Mutating a nanobody against a Bacteroidota DUF7683 protein

The surface this nanobody covers on its target, a DUF7683 domain-containing protein from Bacteroidota, is a set of strands and neighbouring loops where acidic side chains lie among aromatic and other hydrophobic ones.

Target sequence: METEVQRLISWFDKETDSLISEYNIEVLISLDELKTIFDPYPDDPLMYMVYDISPEIGVSLNKYFPFSFDFEKYSYQLDCFTAGT

Starting nanobody: QVQLVETGGGLVQTGGSLRLSCKASGRTRIIKTMGWFRQAPGKERDFVAKILWRPGSTTYADSVKGRFTISRDNASNMVYLLMNNLKPEDTAVYYCAADVHIAGDGLSPEDYDYWGQGTQVTVSS

Predicted starting complex, target first:
Amino acid sequence: METEVQRLISWFDKETDSLISEYNIEVLISLDELKTIFDPYPDDPLMYMVYDISPEIGVSLNKYFPFSFDFEKYSYQLDCFTAGT
Amino acid sequence: QVQLVETGGGLVQTGGSLRLSCKASGRTRIIKTMGWFRQAPGKERDFVAKILWRPGSTTYADSVKGRFTISRDNASNMVYLLMNNLKPEDTAVYYCAADVHIAGDGLSPEDYDYWGQGTQVTVSS
């Protein structure tokens, strides 16, 4: 059974590992488009796990929506959370 | 890797209260859901409560609704289970669990990827 989810970019301070902010991308890019960019783990076909965002992945995401990455300061990841019920 | 450590178990009289704590460490950024389960002697590990890491929504087993409260502190990576109005049937080993996938509905032990060692709660008559 598939759960309703929201997908977002989360980023963390590289020095402190503290969450800086998040940006909801659910309406900006589809799961099928994310799959072409991230190539999901075999046991995670719906991309529910956390996926790190490398600079190369950042370039690919920017083809779908504008986003200002600063990989020198921050670590970025794709997150997926339930939308709630 | 996520490590979970429970504390706060003990002996308490019927009607009493206890607060269990679960400290998450390691790659806590990957946690989606935290849950509490319990296992009484001779029984299976049963769902007690869960909390979604975001947005913080909670779910309880019917047997504990209104008596138990799950909560979390993001700053300390702590999850708590406040147990009020305890009954002898609440006697069990209580386990903290973490789900890093959104696997199933989070109500079964099989849905969780990481487990603590458990803490004993004993409720006397």

The structures and binding effects here are all computed, so treat them as plausible estimates rather than measurements. Numbering runs sequentially along each chain, without an antibody scheme. Mutations are always in the binder, and each variant is built from and compared with the best design so far, called the template.

1. I31F changes a CDR1 isoleucine that has no stable contact with the target. The mutation leaves predicted binding about the same. The phenylalanine finds no partner either. Binder Arg54 picks up a hydrogen bond to target Ser10 and a salt bridge to target Asp79, without evident benefit, and the starting design remains the template.

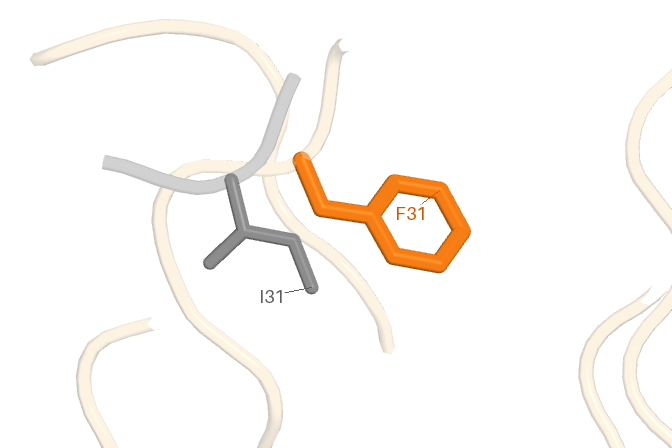
I31F, with the old side chain gray and the new one orange; target residues, blue in other close-ups, are too distant to draw. Throughout, dashed lines are the polar contacts of just the one model drawn; a bond that most other predictions lack is treated as absent in the text.

2. R29H/R54N replaces Arg29 in CDR1, which lies against target Phe12 and pairs with target Asp17, and Arg54 in CDR2, which lies against target Phe81 and pairs with target Glu22. The predicted consequence is that binding worsens. The variant cannot be placed reliably on the target and is dropped. Losing positive charge opposite the acids is a likely cause, though the mutations cannot be judged separately.

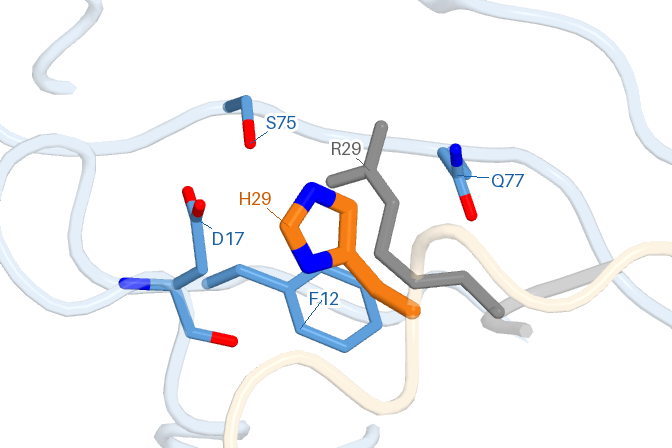
R29H with target Phe12, Asp17, Ser75 and Gln77.

3. Consider S108R, at a CDR3 serine with no lasting target contact, which tends to leave modelled binding alone. The arginine also goes unpartnered, although the backbone of binder Arg29 gains a hydrogen bond to target Gln77. Extra positive charge apparently does little without something to pair with, and the template stays.

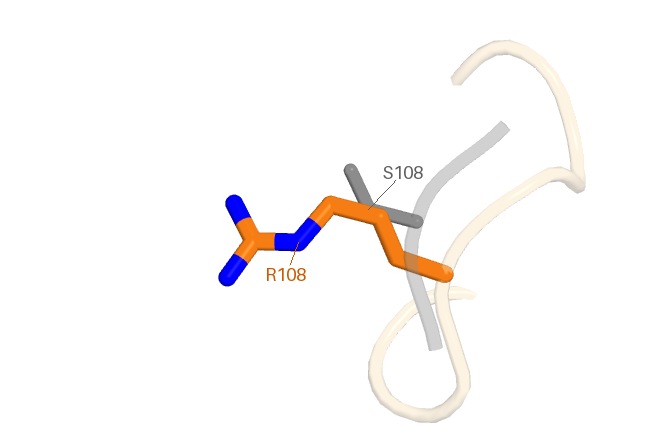
S108R, with no target residue near enough to draw.

4. R29S/K32Q/G56D/V100A touches all three CDRs. Arg29 engages target Phe12 and Asp17, while Lys32 forms a salt bridge to target Asp79, hydrogen bonds to the target's Cys80 backbone and rests on its Phe81. Gly56 has no regular partner, and Val100 grazes target Tyr48 and Met49. After these mutations, the binder shows a loss in predicted affinity. No dependable binding mode emerges, and the variant is set aside. The lost CDR1 charges are the natural suspects, but the other changes may contribute.

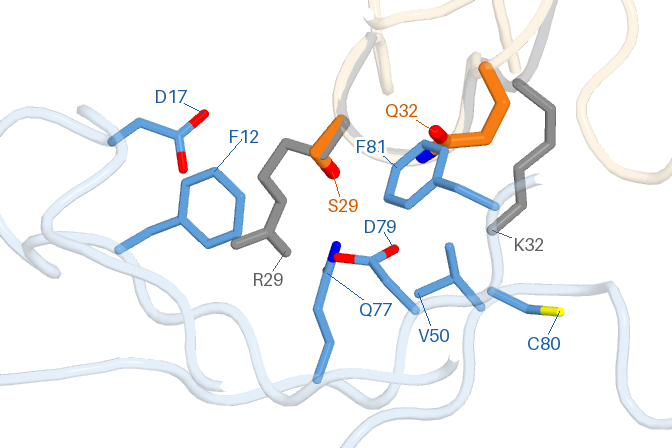
K32Q and R29S, overlaid on the template's pose, with target Phe12, Asp17, Asp79, Cys80 and Phe81.

5. R54T/V100F exchanges the arginine contacting target Glu22 and Phe81, along with the valine at the edge of target Tyr48 and Met49. Where this pair is introduced, computed affinity slips. The binder's placement becomes uncertain, and neither mutation is kept. Threonine cannot supply arginine's reach or charge, which may explain the loss, though the bulkier phenylalanine could also be responsible.

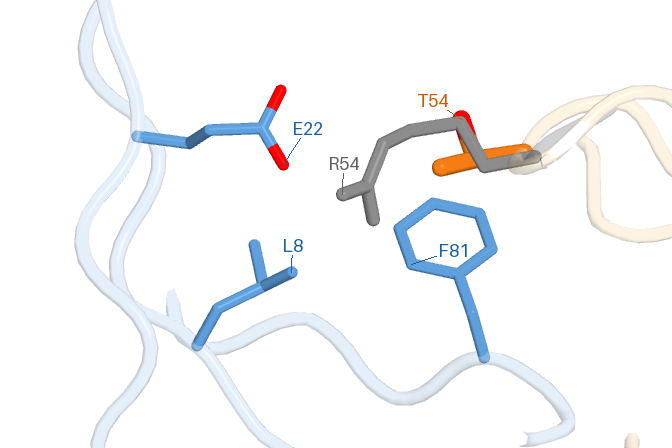
R54T, overlaid on the template's pose, with target Leu8, Glu22 and Phe81.

6. P55R replaces a CDR2 proline that makes no consistent target contact. It is predicted to strengthen binding. Arg55 forms a salt bridge with target Glu22 and lies against target Phe81, while binder Arg54 adds a salt bridge to target Asp79. Arginine probably suits this spot because its charged tip can meet an acid while the rest of the side chain covers an aromatic ring. This becomes the template.

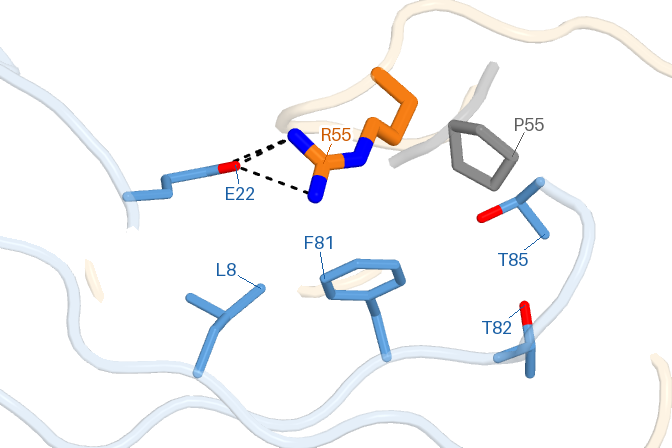
P55R with target Leu8, Glu22, Phe81, Thr82 and Thr85.

7. K32S/R55L alters Lys32, now bonded to target Asp79 and the backbone of target Tyr48 and Cys80, and Arg55, the partner of target Glu22 and Phe81. The modelled result is that binding worsens sharply. No trustworthy pose is found, and the template stands. Serine is short and leucine is nonpolar, so both salt-bridging positions are presumably disabled, with each one's share of the loss unknown.

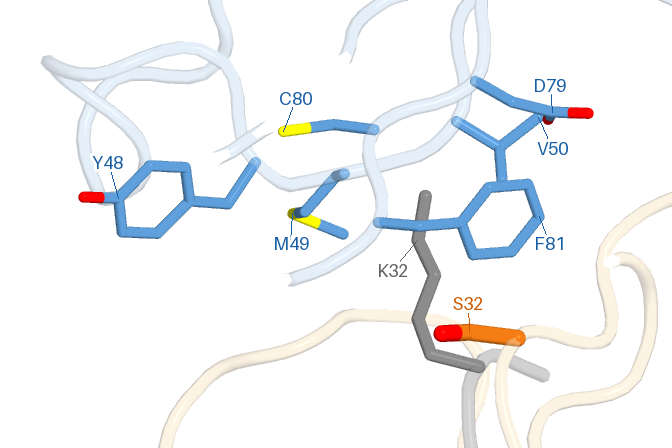
K32S with target Tyr48, Met49, Val50, Asp79, Cys80 and Phe81.

8. Take H101R, at a CDR3 histidine that only brushes target Met49. It improves predicted binding by a large margin and is carried forward. Arg101 now sits firmly against that methionine, a modest change that hardly explains so large a gain. A positive charge near the loop holding target Asp43 and Asp44 may help, although no salt bridge appears in this structure.

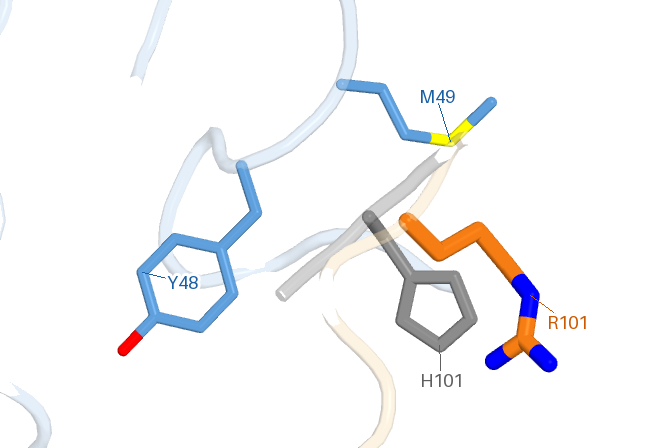
H101R with target Tyr48 and Met49.

9. I102V shortens the CDR3 isoleucine nestled against target Tyr48, Cys80, Phe81 and Thr82. After the mutation, the binder is expected to have lower affinity than the template. Valine reaches the same residues, so the contacts do not explain the loss. With one carbon fewer, it may fill the site less snugly in this version of the loop. Isoleucine stays.

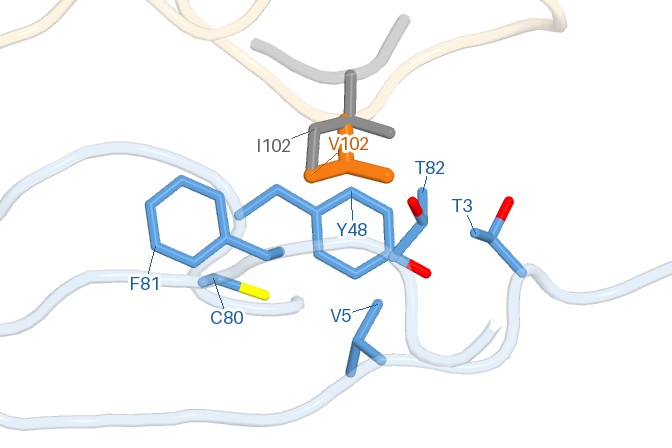
I102V with target Tyr48, Cys80, Phe81 and Thr82.

10. I102V/A103G combines that shortening, at the same hydrophobic patch, with a change to the adjacent alanine, which has no steady partner. With both in place, predicted affinity falls. Val102 lacks the contact with target Thr82, and Gly103 skims target Thr3 and Tyr48. Binder Arg101 gains target Tyr48 and a hydrogen bond to the target's Asp43 backbone, while binder Lys32 loses its bond to the target's Tyr48 backbone. Glycine apparently fails to make up for the valine here, and the pair is discarded.

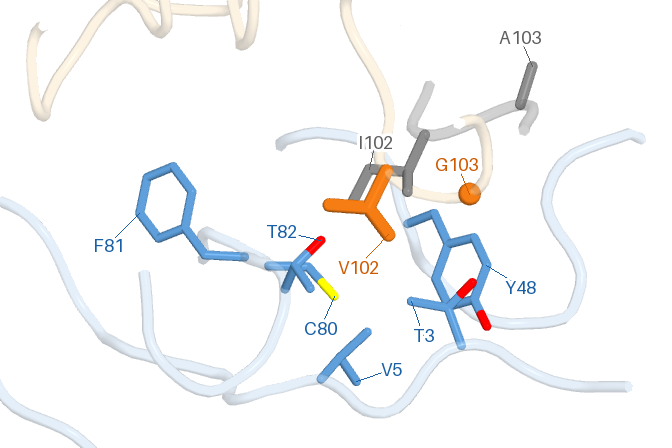
I102V/A103G with target Thr3, Val5, Tyr48, Cys80, Phe81 and Thr82.

11. S57G/D99G/I102V/D111E again changes the isoleucine on target Tyr48, Cys80, Phe81 and Thr82, together with Ser57 in CDR2 and Asp99 and Asp111 in CDR3, none of which holds a target contact. The combination strengthens computed binding and becomes the template. Val102 trades target Thr82 for target Val5 and forms a backbone-to-backbone hydrogen bond with target Tyr48. Binder Arg101 and Lys32 shift as in variant 10, and the other new residues remain unengaged. Since valine alone is unfavorable, its companions may let CDR3 settle differently, but none can be credited individually.

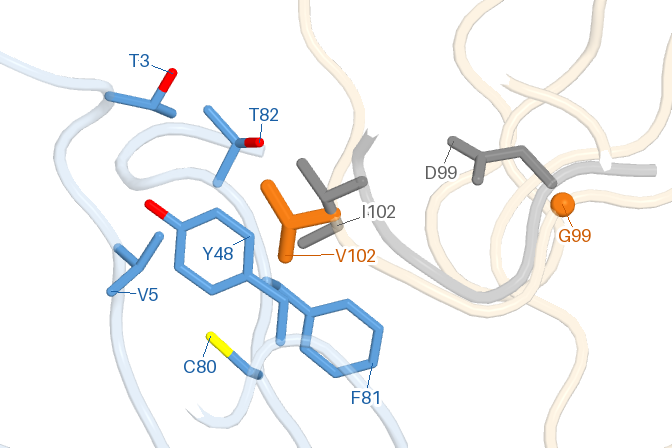
I102V and D99G with target Val5, Tyr48, Cys80, Phe81 and Thr82.

12. R101H restores histidine where arginine now lies across target Tyr48 and Met49 and holds target Asp43 by a salt bridge and a hydrogen bond to its backbone. The consequence, as predicted by the model, is weaker binding. Histidine keeps only target Tyr48. Binder Val102 loses target Val5 and its backbone bond, and binder Lys32 loses a contact with target Met49, though binder Ala103 gains target Tyr48. Histidine is probably too short and too weakly charged to span the site, so arginine stays.

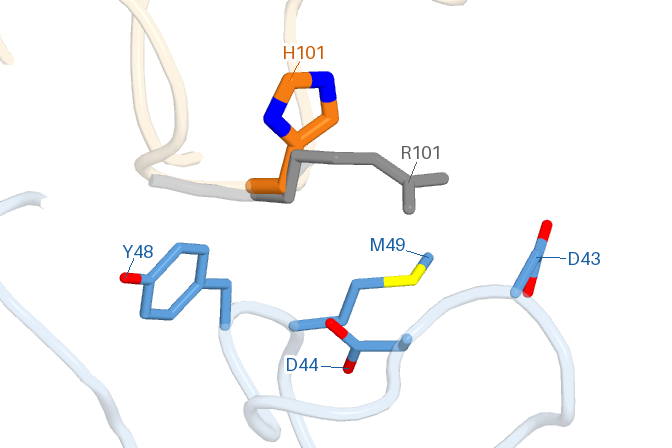
R101H with target Asp43, Asp44, Tyr48 and Met49.

13. Now consider R101Y, at the same arginine spanning target Asp43, Tyr48 and Met49. It worsens predicted binding greatly and is not kept. Tyrosine contacts target Asp44, Tyr48 and Met49 and hydrogen bonds to that aspartate, but the links to target Asp43 vanish, and binder Lys32 and Val102 suffer the same losses as with histidine. Packing alone seems unable to replace a flexible, positively charged side chain here.

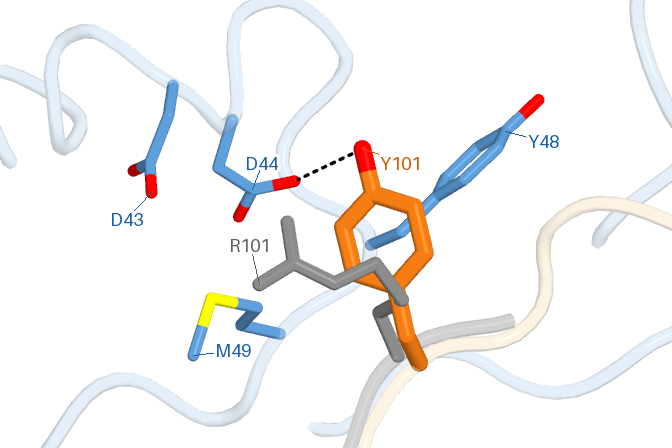
R101Y with target Asp43, Asp44, Tyr48 and Met49.

14. K32R/R55K/V100T/V102I swaps residues for others of similar charge or shape. Lys32 contacts target Met49, Asp79 and Cys80, and Arg55 contacts target Glu22, Phe81 and Thr85. Val100 lightly touches target Tyr48 through Val50, and Val102 sits among target Val5, Tyr48, Cys80 and Phe81. After these swaps, the binder shows a large loss in modelled affinity. Arg32 keeps target Asp79 and meets target Phe81, but lacks the bond to the target's Cys80 backbone. Lys55 merely grazes target Thr85, and Thr100 disengages. Ile102 regains target Thr82 but loses target Val5 and the backbone bond, while binder Arg101 loses target Tyr48 and the Asp43 backbone. Geometry evidently matters as well as charge, though no single swap can be blamed. The template is unchanged.

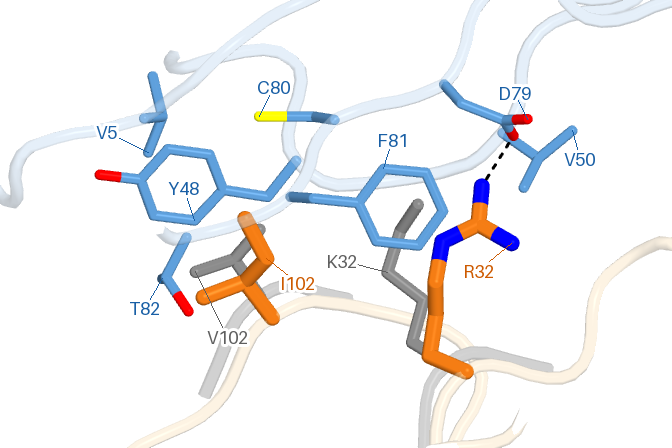
V102I and K32R with target Val5, Tyr48, Asp79, Cys80, Phe81 and Thr82.

15. R29Q/R55Y replaces the arginine on target Phe12, Asp17 and Gln77 and the one on target Glu22, Phe81 and Thr85. Where these mutations are made, expected affinity drops steeply. Gln29 retains only target Phe12, Tyr55 finds no stable partner, and binder Arg54 loses its hydrogen bond to target Ser10. Neutral side chains cannot form the salt bridges, which probably accounts for much of the loss. Both arginines are retained.

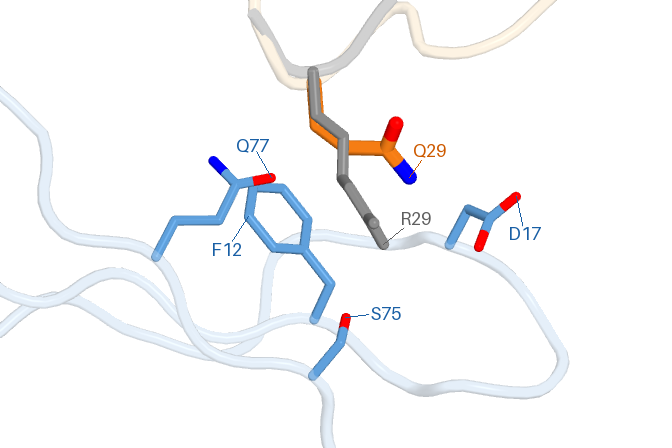
R29Q with target Phe12, Asp17, Ser75 and Gln77.

16. M34I/A103G changes a CDR1 methionine and a CDR3 alanine, neither in regular contact with the target. The pair strengthens predicted binding and becomes the template. Ile34 makes no lasting contact, and Gly103 just reaches target Thr3 and Tyr48. Binder Lys32 lets go of target Met49, and binder Val102 of target Val5. These contacts do not explain the gain; an effect of either mutation on loop shape is possible.

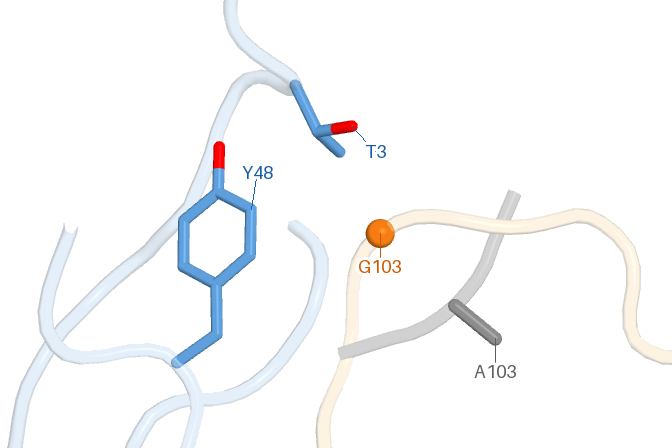
A103G with target Thr3 and Tyr48.

17. R27N/I30M alters CDR1, where Arg27 now forms a salt bridge with target Asp52 and Ile30 rests on target Val50. The computed consequence is that binding worsens a great deal. Asn27 has no partner, and Met30 only brushes target Met49 and Val50. Binder Arg29 rearranges around target Ser75 and Gln77, binder Val102 gains target Thr82, and binder Arg54 comes off target Leu19 and Phe81. The missing charge pair, looser packing or both could be the cause, and the variant is dropped.

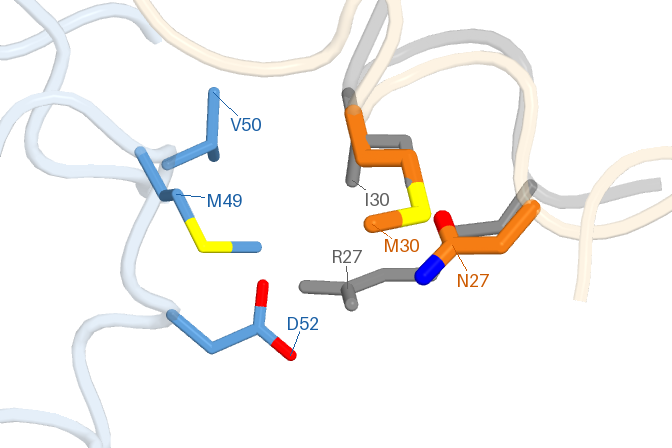
I30M and R27N with target Met49, Val50 and Asp52.

The best design overall is variant 16, which carries M34I/P55R/S57G/D99G/H101R/I102V/A103G/D111E. It is predicted to bind far better than the starting nanobody, and its interface is modelled with confidence.

Final sequence: QVQLVETGGGLVQTGGSLRLSCKASGRTRIIKTIGWFRQAPGKERDFVAKILWRRGGTTYADSVKGRFTISRDNASNMVYLLMNNLKPEDTAVYYCAAGVRVGGDGLSPEEYDYWGQGTQVTVSS

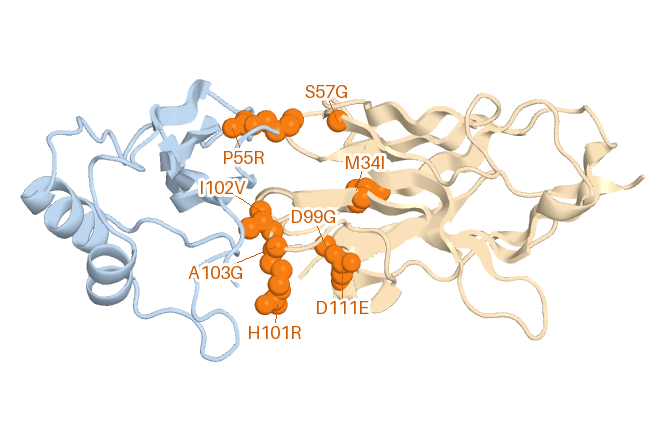
The final complex, with the target pale blue, the binder pale orange and side chains that differ from the start as orange spheres.

Against this target, the predictions favor long, positively charged side chains placed opposite particular acids, often lying across a hydrophobic neighbour as well. In CDR1, that means Arg27 for target Asp52, Arg29 for target Asp17 and Phe12, and Lys32 for target Asp79 and the Cys80 backbone. In CDR2, Arg54 and Arg55 share target Glu22 and Phe81. In CDR3, Arg101 spans target Asp43, Tyr48 and Met49. The case is clearest at binder positions 55 and 101, where single mutations isolate the effect; the others rest on combined changes.

The predictions also favor branched hydrophobic residues at binder position 30, against target Val50, and position 102, against target Tyr48, Cys80 and Phe81. The choice at 102 depends on context: isoleucine does better in the earlier template, and valine is part of an improvement only alongside S57G/D99G/D111E.

What the predictions disfavor is neutralizing the salt-bridging residues, putting histidine or tyrosine at binder position 101, and making several look-alike swaps at the interface as though they were equivalent. Charge with no partner, as at binder position 108, brings no predicted gain.